The target was a bacterial DUF302 domain-containing protein.

Target sequence: MNYYFSTTLKNSSFEDVKEKVTEALKQEGFGVLTNIDVKATLKKKIDVDFRPYEILGACNPHFAHKALLAEDKIGIMLPCNVIVEEVKNGDIIVSAVDPIASMGAVENNSLEDIAKEVQQKLKRVIDSL

Starting nanobody, numbered sequentially along the chain: QLQLVESGGGLVQPGGSLRLSCEASGSIDSSHLMAWYRQAPGKQRELVAWIDGSGDPGYADSVKGRFTISRDNAKNTVYLQMNSLRPEDTAIYYCAAVELSYGEFEVHWGKGTPVTVSS

Modelled complex:
């Protein structure tokens, strides 16, 4: 049982894949509100080399609002993270959180339908790449 | 600047139907998350329905099964079909467009169309 959906893109650049992921997210109603450039951050803060790796914080404002009304601490699990990484052979891997898995520790049945809808959308994003 | 104009509101009896329209002054596409809100006198504005660029709708629990949102991007128009109307549906209905962009969202609001459900 994985906590994410994932796909591998061959013959694509890291930057082109980030753009493609961002457009696929928009189609499903998600904007990218935050990002962490892990390679740049690790080089800047602790002077280590790391592969291209970026964490995108994806948010649909209506699902986020419904979730926050149902569970006031749910912001700990938001936004939905999507990662883009380049591996040694040059392939780009995109992975999106499975919100059923990430919210499984939250004992609140009101979140179940929201998590299922978000799960289906994030799976479609990954499958469209 | 995107402008939204609602129409189709009016007076209707309980159990009746109305179809609201929201016409945008510019193109709406997959980057726009479209929604209907409503505000009754003395109450906060509340989300009624939304529809994303893929055509997937979402609804407030109070309207599920009675209201249907749809969009026609070729006509730059969003619709709200309201069936089985109740007095508690009485409100001013607002169209909204959330433009999804990297880093921040921009929201455009219409001026509203009133709906009264009364005998």
């Amino acid at each position: 049982m994985n906590y994410y959906f994932s796909t591998t893109l061959k013959n694509s650049s890291f930057e082109d894949v980030k753009e493609k992921v961002t457009e696929a997210l928009k189609q499903e109603g998600f904007g990218v509100l935050t990002n962490i450039d892990v390679k740049a951050t690790l080089k800047k803060k602790i002077d280590v080399d790391f592969r291209p790796y970026e964490i995108l914080g994806a948010c649909n404002p209506h699902f986020a609002h419904k979730a926050l009304l149902a569970e006031d601490k749910i912001g700990i699990m938001l936004p939905c993270n999507v990662i883009v990484e380049e591996v040694k052979n040059g392939d780009i891997i995109v992975s999106a959180v499975d919100p059923i898995a990430s919210m499984g520790a939250v004992e609140n049945n009101s979140l179940e339908d929201i998590a299922k809808e978000v799960q289906q959308k994030l799976k479609r994003v990954i499958d469209s790449l | 600047q995107l402008q939204l104009v609602e129409s189709g509101g009016g007076l209707v009896q309980p159990g009746g139907s109305l179809r609201l329209s929201c016409e945008a002054s510019g193109s709406i596409d997959s980057s726009h998350l479209m929604a209907w809100y409503r505000q009754a006198p003395g109450k906060q504005r509340e989300l009624v329905a939304w529809i994303d660029g893929s055509g997937d709708p979402g609804y407030a629990d109070s309207v599920k099964g009675r209201f249907t949102i749809s969009r026609d991007n070729a006509k730059n128009t969003v619709y709200l079909q309201m069936n089985s109307l109740r007095p508690e549906d009485t409100a001013i209905y607002y169209c909204a467009a959330v433009e999804l962009s990297y880093g921040e969202f921009e929201v455009h609001w219409g001026k509203g169309t009133p709906v009264t459900v009364s005998s």

All structures and binding outcomes here came from prediction, and none was measured.

The first variant combined D52S in CDR2 with F105M in CDR3, and predicted binding was weaker. The binder's Asp52 had formed a salt bridge with target Lys121 while lying against the like-charged Glu28, and its Phe105 had rested on target Gly31, Leu33 and Pro61. The variant could not be placed reliably, leaving each mutation's effect unclear. The starting nanobody remained the working design.

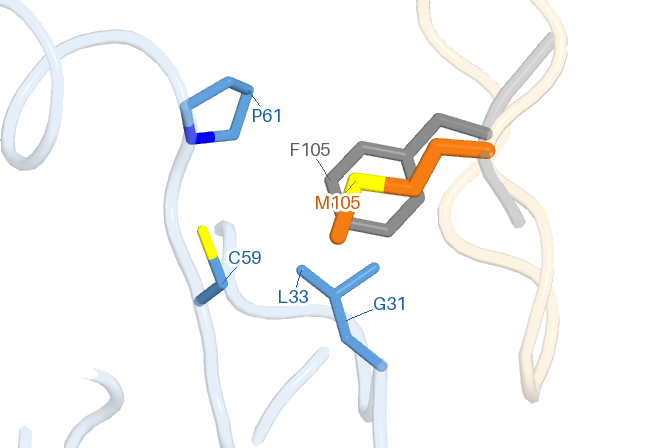
F105M beside target Gly31, Leu33 and Pro61, with the old side chain gray, the new one orange and target residues blue. Here and below, any dashes link polar atoms that lie close in one sampled model; the text follows the consensus of the predictions, so the two can differ.

With L100F and Y102P in CDR3, predicted affinity increased. Phe100 kept the leucine's contacts with target Lys26, Gly29, Phe30 and Gly31 and also reached Pro61. Tyr102 had lain against target Val32 and Asn35, whereas Pro102 only grazed Val32, and the binder's Phe105 lost target Gly31. Either broader packing or a loop stiffened by proline could have helped. Both mutations entered the working design.

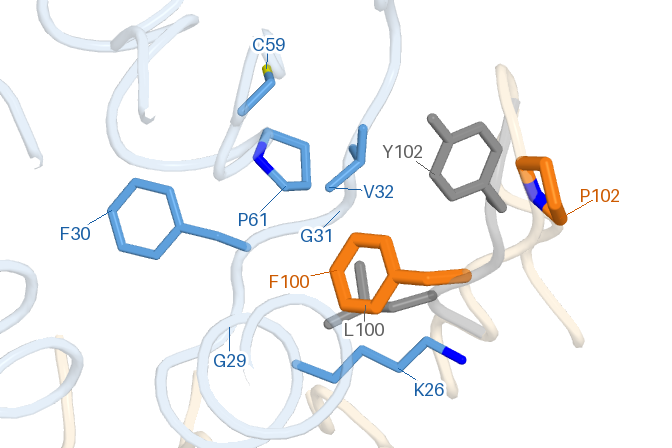
L100F and Y102P with target Lys26, Gly29 to Val32, and Pro61.

W50L in CDR2 made predicted binding much weaker. Trp50 had leaned on His62 and Phe63 in a target helix, and no dependable binding arrangement emerged with leucine. This suggested that the two target rings needed a flat, aromatic partner. Trp50 was retained.

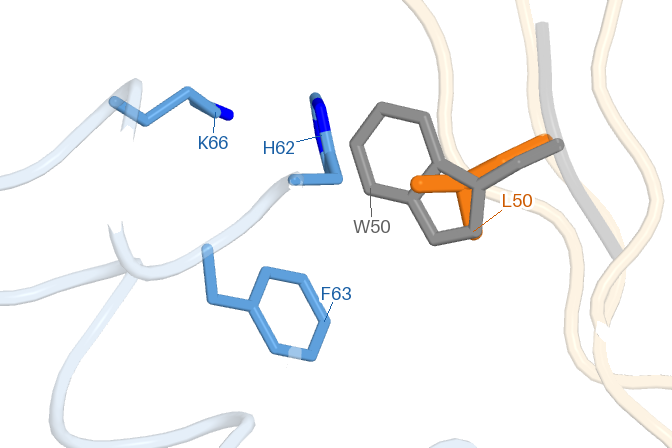
W50L near target His62, Phe63 and Lys66.

The CDR2 variant D52P was expected to be a stronger binder. Proline stayed against target Glu28, giving up the salt bridge to Lys121 but removing a negative charge from beside the glutamate. Target Lys121 gained a contact with the binder's Trp50 and a hydrogen bond from its Asp56 backbone, while binder Ser30 exchanged packing against target Gln27 for a hydrogen bond. Less repulsion, perhaps with a more rigid loop, probably outweighed the lost bridge. Pro52 was carried forward.

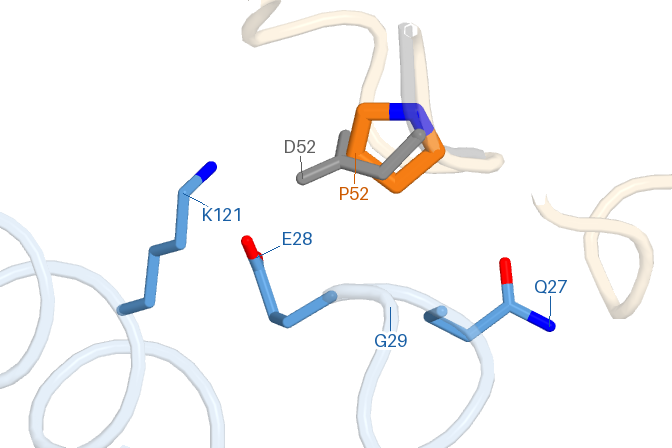
D52P beside target Gln27, Glu28 and Lys121.

Pairing L33N in CDR1 with W50N in CDR2 sharply decreased predicted affinity. The binder's Leu33 had touched target Gly29, Pro61 and His62, and its Trp50 had covered target His62, Phe63 and Lys121. The new complex was too uncertain to read. Two small polar amides were presumably poor substitutes for this largely nonpolar packing, and neither was kept.

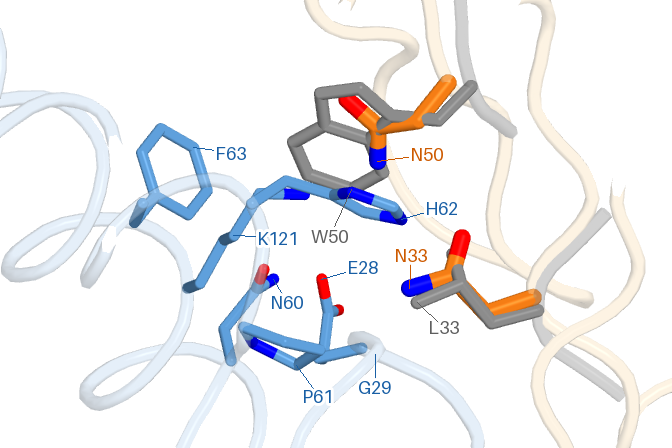
L33N and W50N with target Gly29, Pro61, His62 and Phe63.

For L33F in CDR1 with D56Y in CDR2, predicted binding was far weaker. Phe33 kept target Gly29 and His62 but traded Pro61 for Asn60 and Phe63. Tyr56 still touched target Arg124, without the aspartate's salt bridges to that residue and Lys121. The binder's Trp50 also left target His62 for Glu117. Lost charge pairing and crowding by the larger ring at position 33 were both plausible causes. The working design was unchanged.

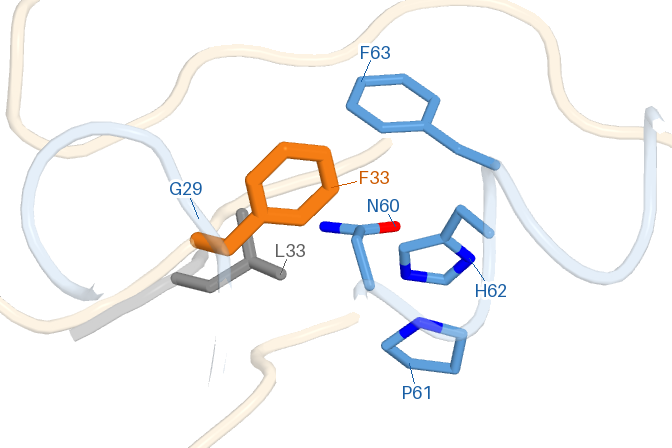
L33F among target Gly29 and Asn60 to Phe63.

Predicted affinity increased with W50H and G53Y, both in CDR2. His50 preserved the contacts with target His62 and Phe63, though not Lys121. Tyr53 kept the glycine's backbone hydrogen bond to target Gln27 and added packing against that residue. Elsewhere, framework Tyr37 gained a hydrogen bond to target His62, and binder Ser30 switched its own from target Gln27 to Glu23. This variant alone could not apportion the gain, and both mutations joined the working design.

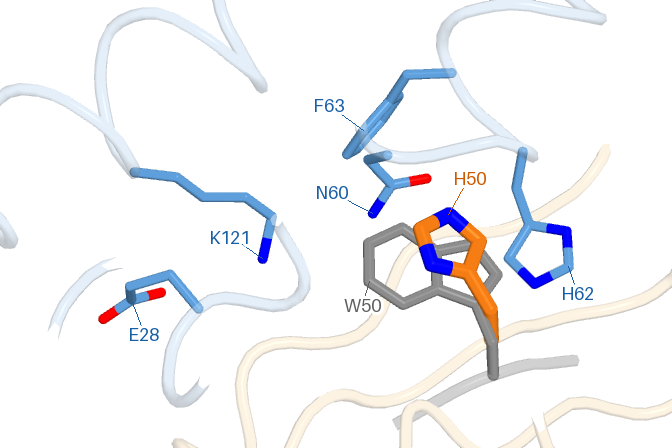
W50H near target His62, Phe63 and Lys121.

The variant carrying S30R in CDR1 and E104L in CDR3 was expected to be a much weaker binder. Ser30 had hydrogen-bonded to target Glu23, while Glu104 had only brushed target Val32 and Leu33. With no trustworthy model of the new complex, these sparse contacts did not explain the size of the loss. Both mutations were dropped.

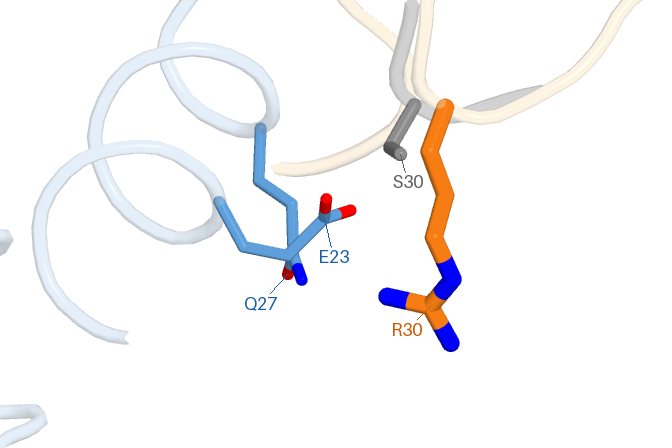
S30R beside target Glu23 and Gln27.

S30A in CDR1 and F100Y in CDR3 left predicted affinity about the same. Ala30 lost the hydrogen bond to target Glu23 and made only glancing contacts. Tyr100 still covered target Lys26 and Gly29 to Gly31, exchanging the Pro61 contact for hydrogen bonds to the backbone of Gly29 and Cys59. The mutations may each have mattered little, or may have offset one another. The working design kept Ser30 and Phe100.

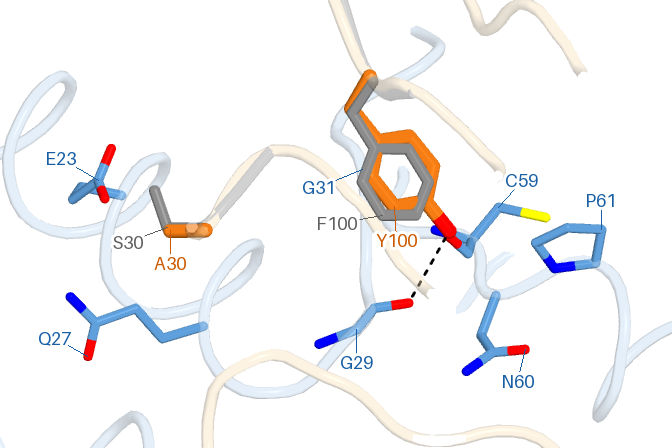
F100Y and S30A with target Glu23, Gln27, Gly29 and Cys59.

Predicted binding became much weaker with L33E in CDR1 and P52D in CDR2. The binder's Leu33 had sat against target Gly29 and His62, and its Pro52 against target Glu28. No reliable placement was found for the variant. It probably suffered from a charge at a packing position, the return of an acid beside target Glu28, or both, and it was set aside.

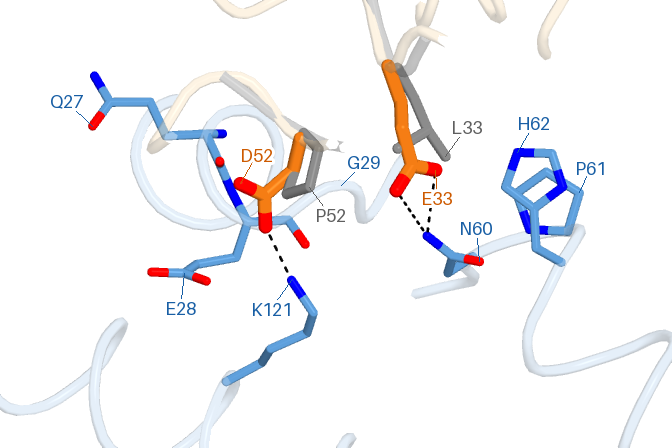
P52D and L33E near target Glu28, Gly29, His62 and Lys121.

H50W restored tryptophan in CDR2, and predicted binding was essentially unchanged. Both rings contacted target His62 and Phe63. Tryptophan also reached target Lys121, while the hydrogen bond from binder Tyr37 to target His62 disappeared. Since either ring served with Tyr53 present, the earlier gain most likely came from G53Y. His50 stayed in the working design.

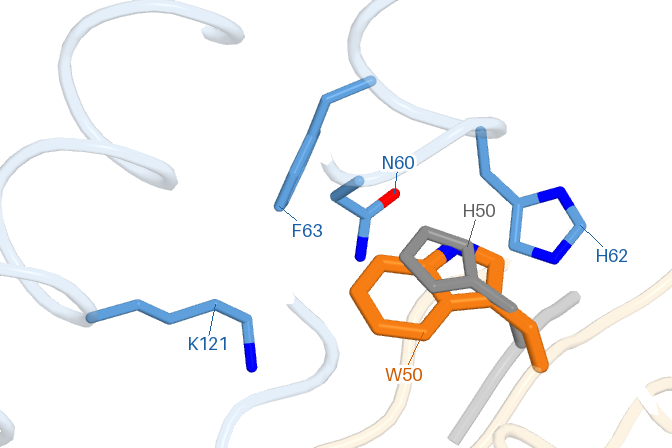
H50W beside target His62, Phe63 and Lys121.

Combining S31D in CDR1 with S54Q in CDR2 greatly decreased predicted affinity. Where Ser31 had skimmed target Lys26, Asp31 formed a salt bridge with it, but also came near the like-charged Glu23. Gln54 kept the backbone pairing with target Gln27 and lay against it, yet lost the serine's side-chain hydrogen bonds to the Gln27 backbone and Glu28. The binder's Asp56 also lost its bridge to target Lys121. Disruption of this polar network may have outweighed the new salt bridge. Neither mutation was adopted.

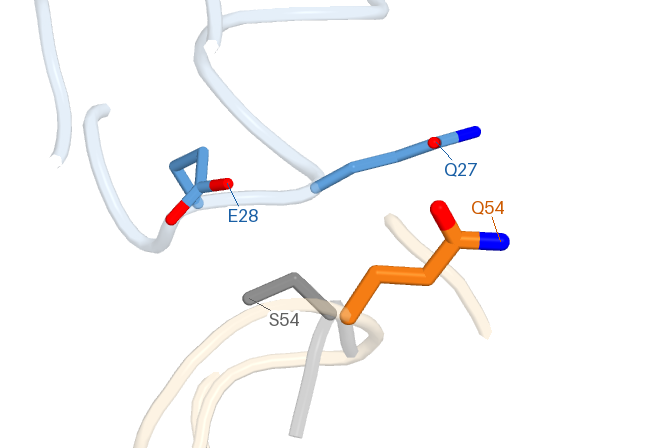
S54Q with target Gln27 and Glu28.

A35V in CDR1 together with G103T in CDR3 gave far weaker predicted binding. Val35 pressed on target His62, which alanine had scarcely reached. Thr103, however, lost the glycine's backbone hydrogen bond to Val32 in a target strand and only grazed target Leu33. The binder's own Leu33 lost target Gly29 and His62, and its Val98 lost target Pro61. Branched side chains may have distorted the CDR3 backbone, displaced neighboring residues, or both. The working design stood.

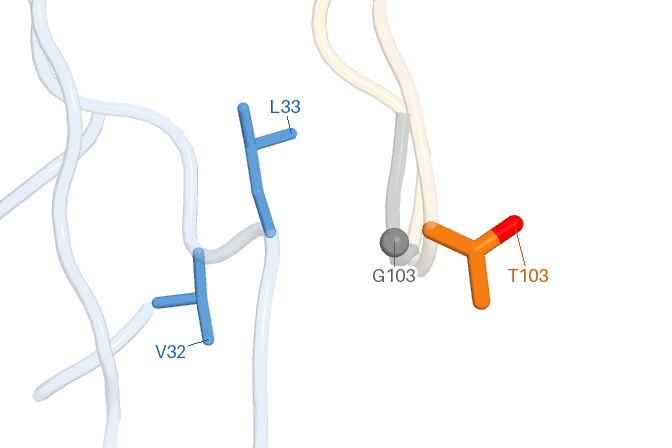
G103T beside target Val32 and Leu33.

Predicted affinity held about level with F100L in CDR3. Leucine kept target Lys26 and Gly29 to Gly31 but lost Pro61, which the binder's Leu33 picked up, while binder Phe105 gained target Gly31 and Cys59. A ring at position 100 therefore seemed dispensable. This hinted that Y102P had driven the earlier CDR3 gain, although the surrounding sequence had since changed. Phe100 was retained.

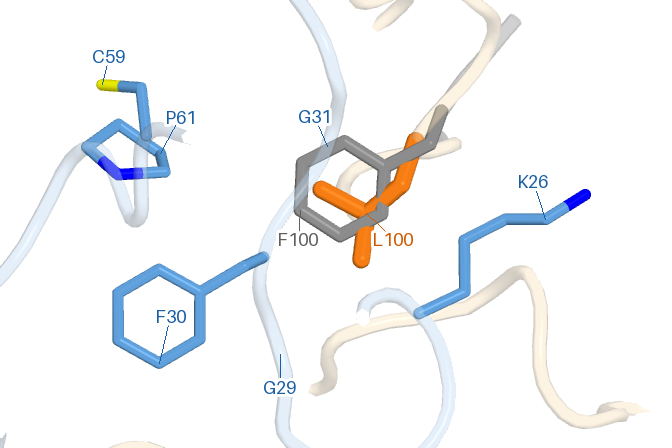
F100L with target Lys26, Gly29 to Gly31, Cys59 and Pro61.

The CDR2 variant with S54H and G58Y was expected to be a far weaker binder. Gly58 had hardly touched target Glu117, whereas Tyr58 lay against target Phe63, Lys66 and Glu117 and hydrogen-bonded to Lys66. His54, like glutamine before it, kept the backbone pairing with target Gln27 but lost the serine's other hydrogen bonds, and binder Asp56 again lost its bridge to target Lys121. The repeated pattern cast suspicion on replacing Ser54, though that was never tested alone. Both mutations were discarded.

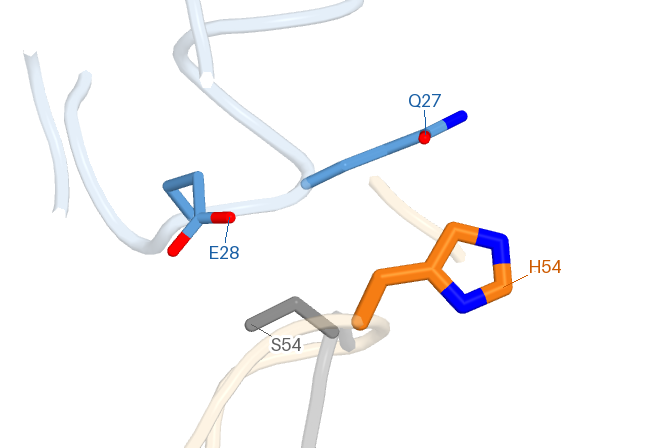
S54H beside target Gln27 and Glu28.

The best design overall carried W50H, D52P, G53Y, L100F and Y102P. Its predicted binding was far stronger than that of the starting nanobody, and its interface was modelled with moderate confidence.

Final sequence: QLQLVESGGGLVQPGGSLRLSCEASGSIDSSHLMAWYRQAPGKQRELVAHIPYSGDPGYADSVKGRFTISRDNAKNTVYLQMNSLRPEDTAIYYCAAVEFSPGEFEVHWGKGTPVTVSS

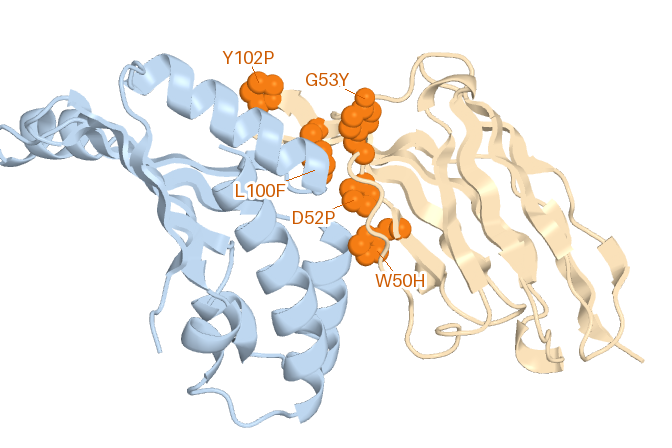
The final complex, with the target pale blue, the binder pale orange and side chains that differ from the start as orange spheres.

Against this target, the predictions favored a CDR2 fitted closely around target Gln27 and Glu28: uncharged proline at binder position 52, tyrosine for packing at 53 and, judging from paired mutations, a small hydrogen-bonding serine at 54. Aspartate at 56 appeared to suit target Lys121 and Arg124. Position 50 called for an aromatic ring, histidine or tryptophan, against target His62 and Phe63, with leucine nearby at binder position 33. In CDR3, the favored pattern was a bulky leucine, phenylalanine or tyrosine at 100 over the target's Gly29 loop, proline at 102, glycine at 103 pairing with the target's Val32 backbone, and phenylalanine at 105 against target Leu33 and Pro61.

The predictions disfavored a nonaromatic residue at binder position 50 and an acid at 52. Less certainly, because the mutations came in pairs, they also disfavored polar or larger residues at 33, bigger side chains at 54 or 103, and loss of the charge at 56, even when new contacts formed elsewhere.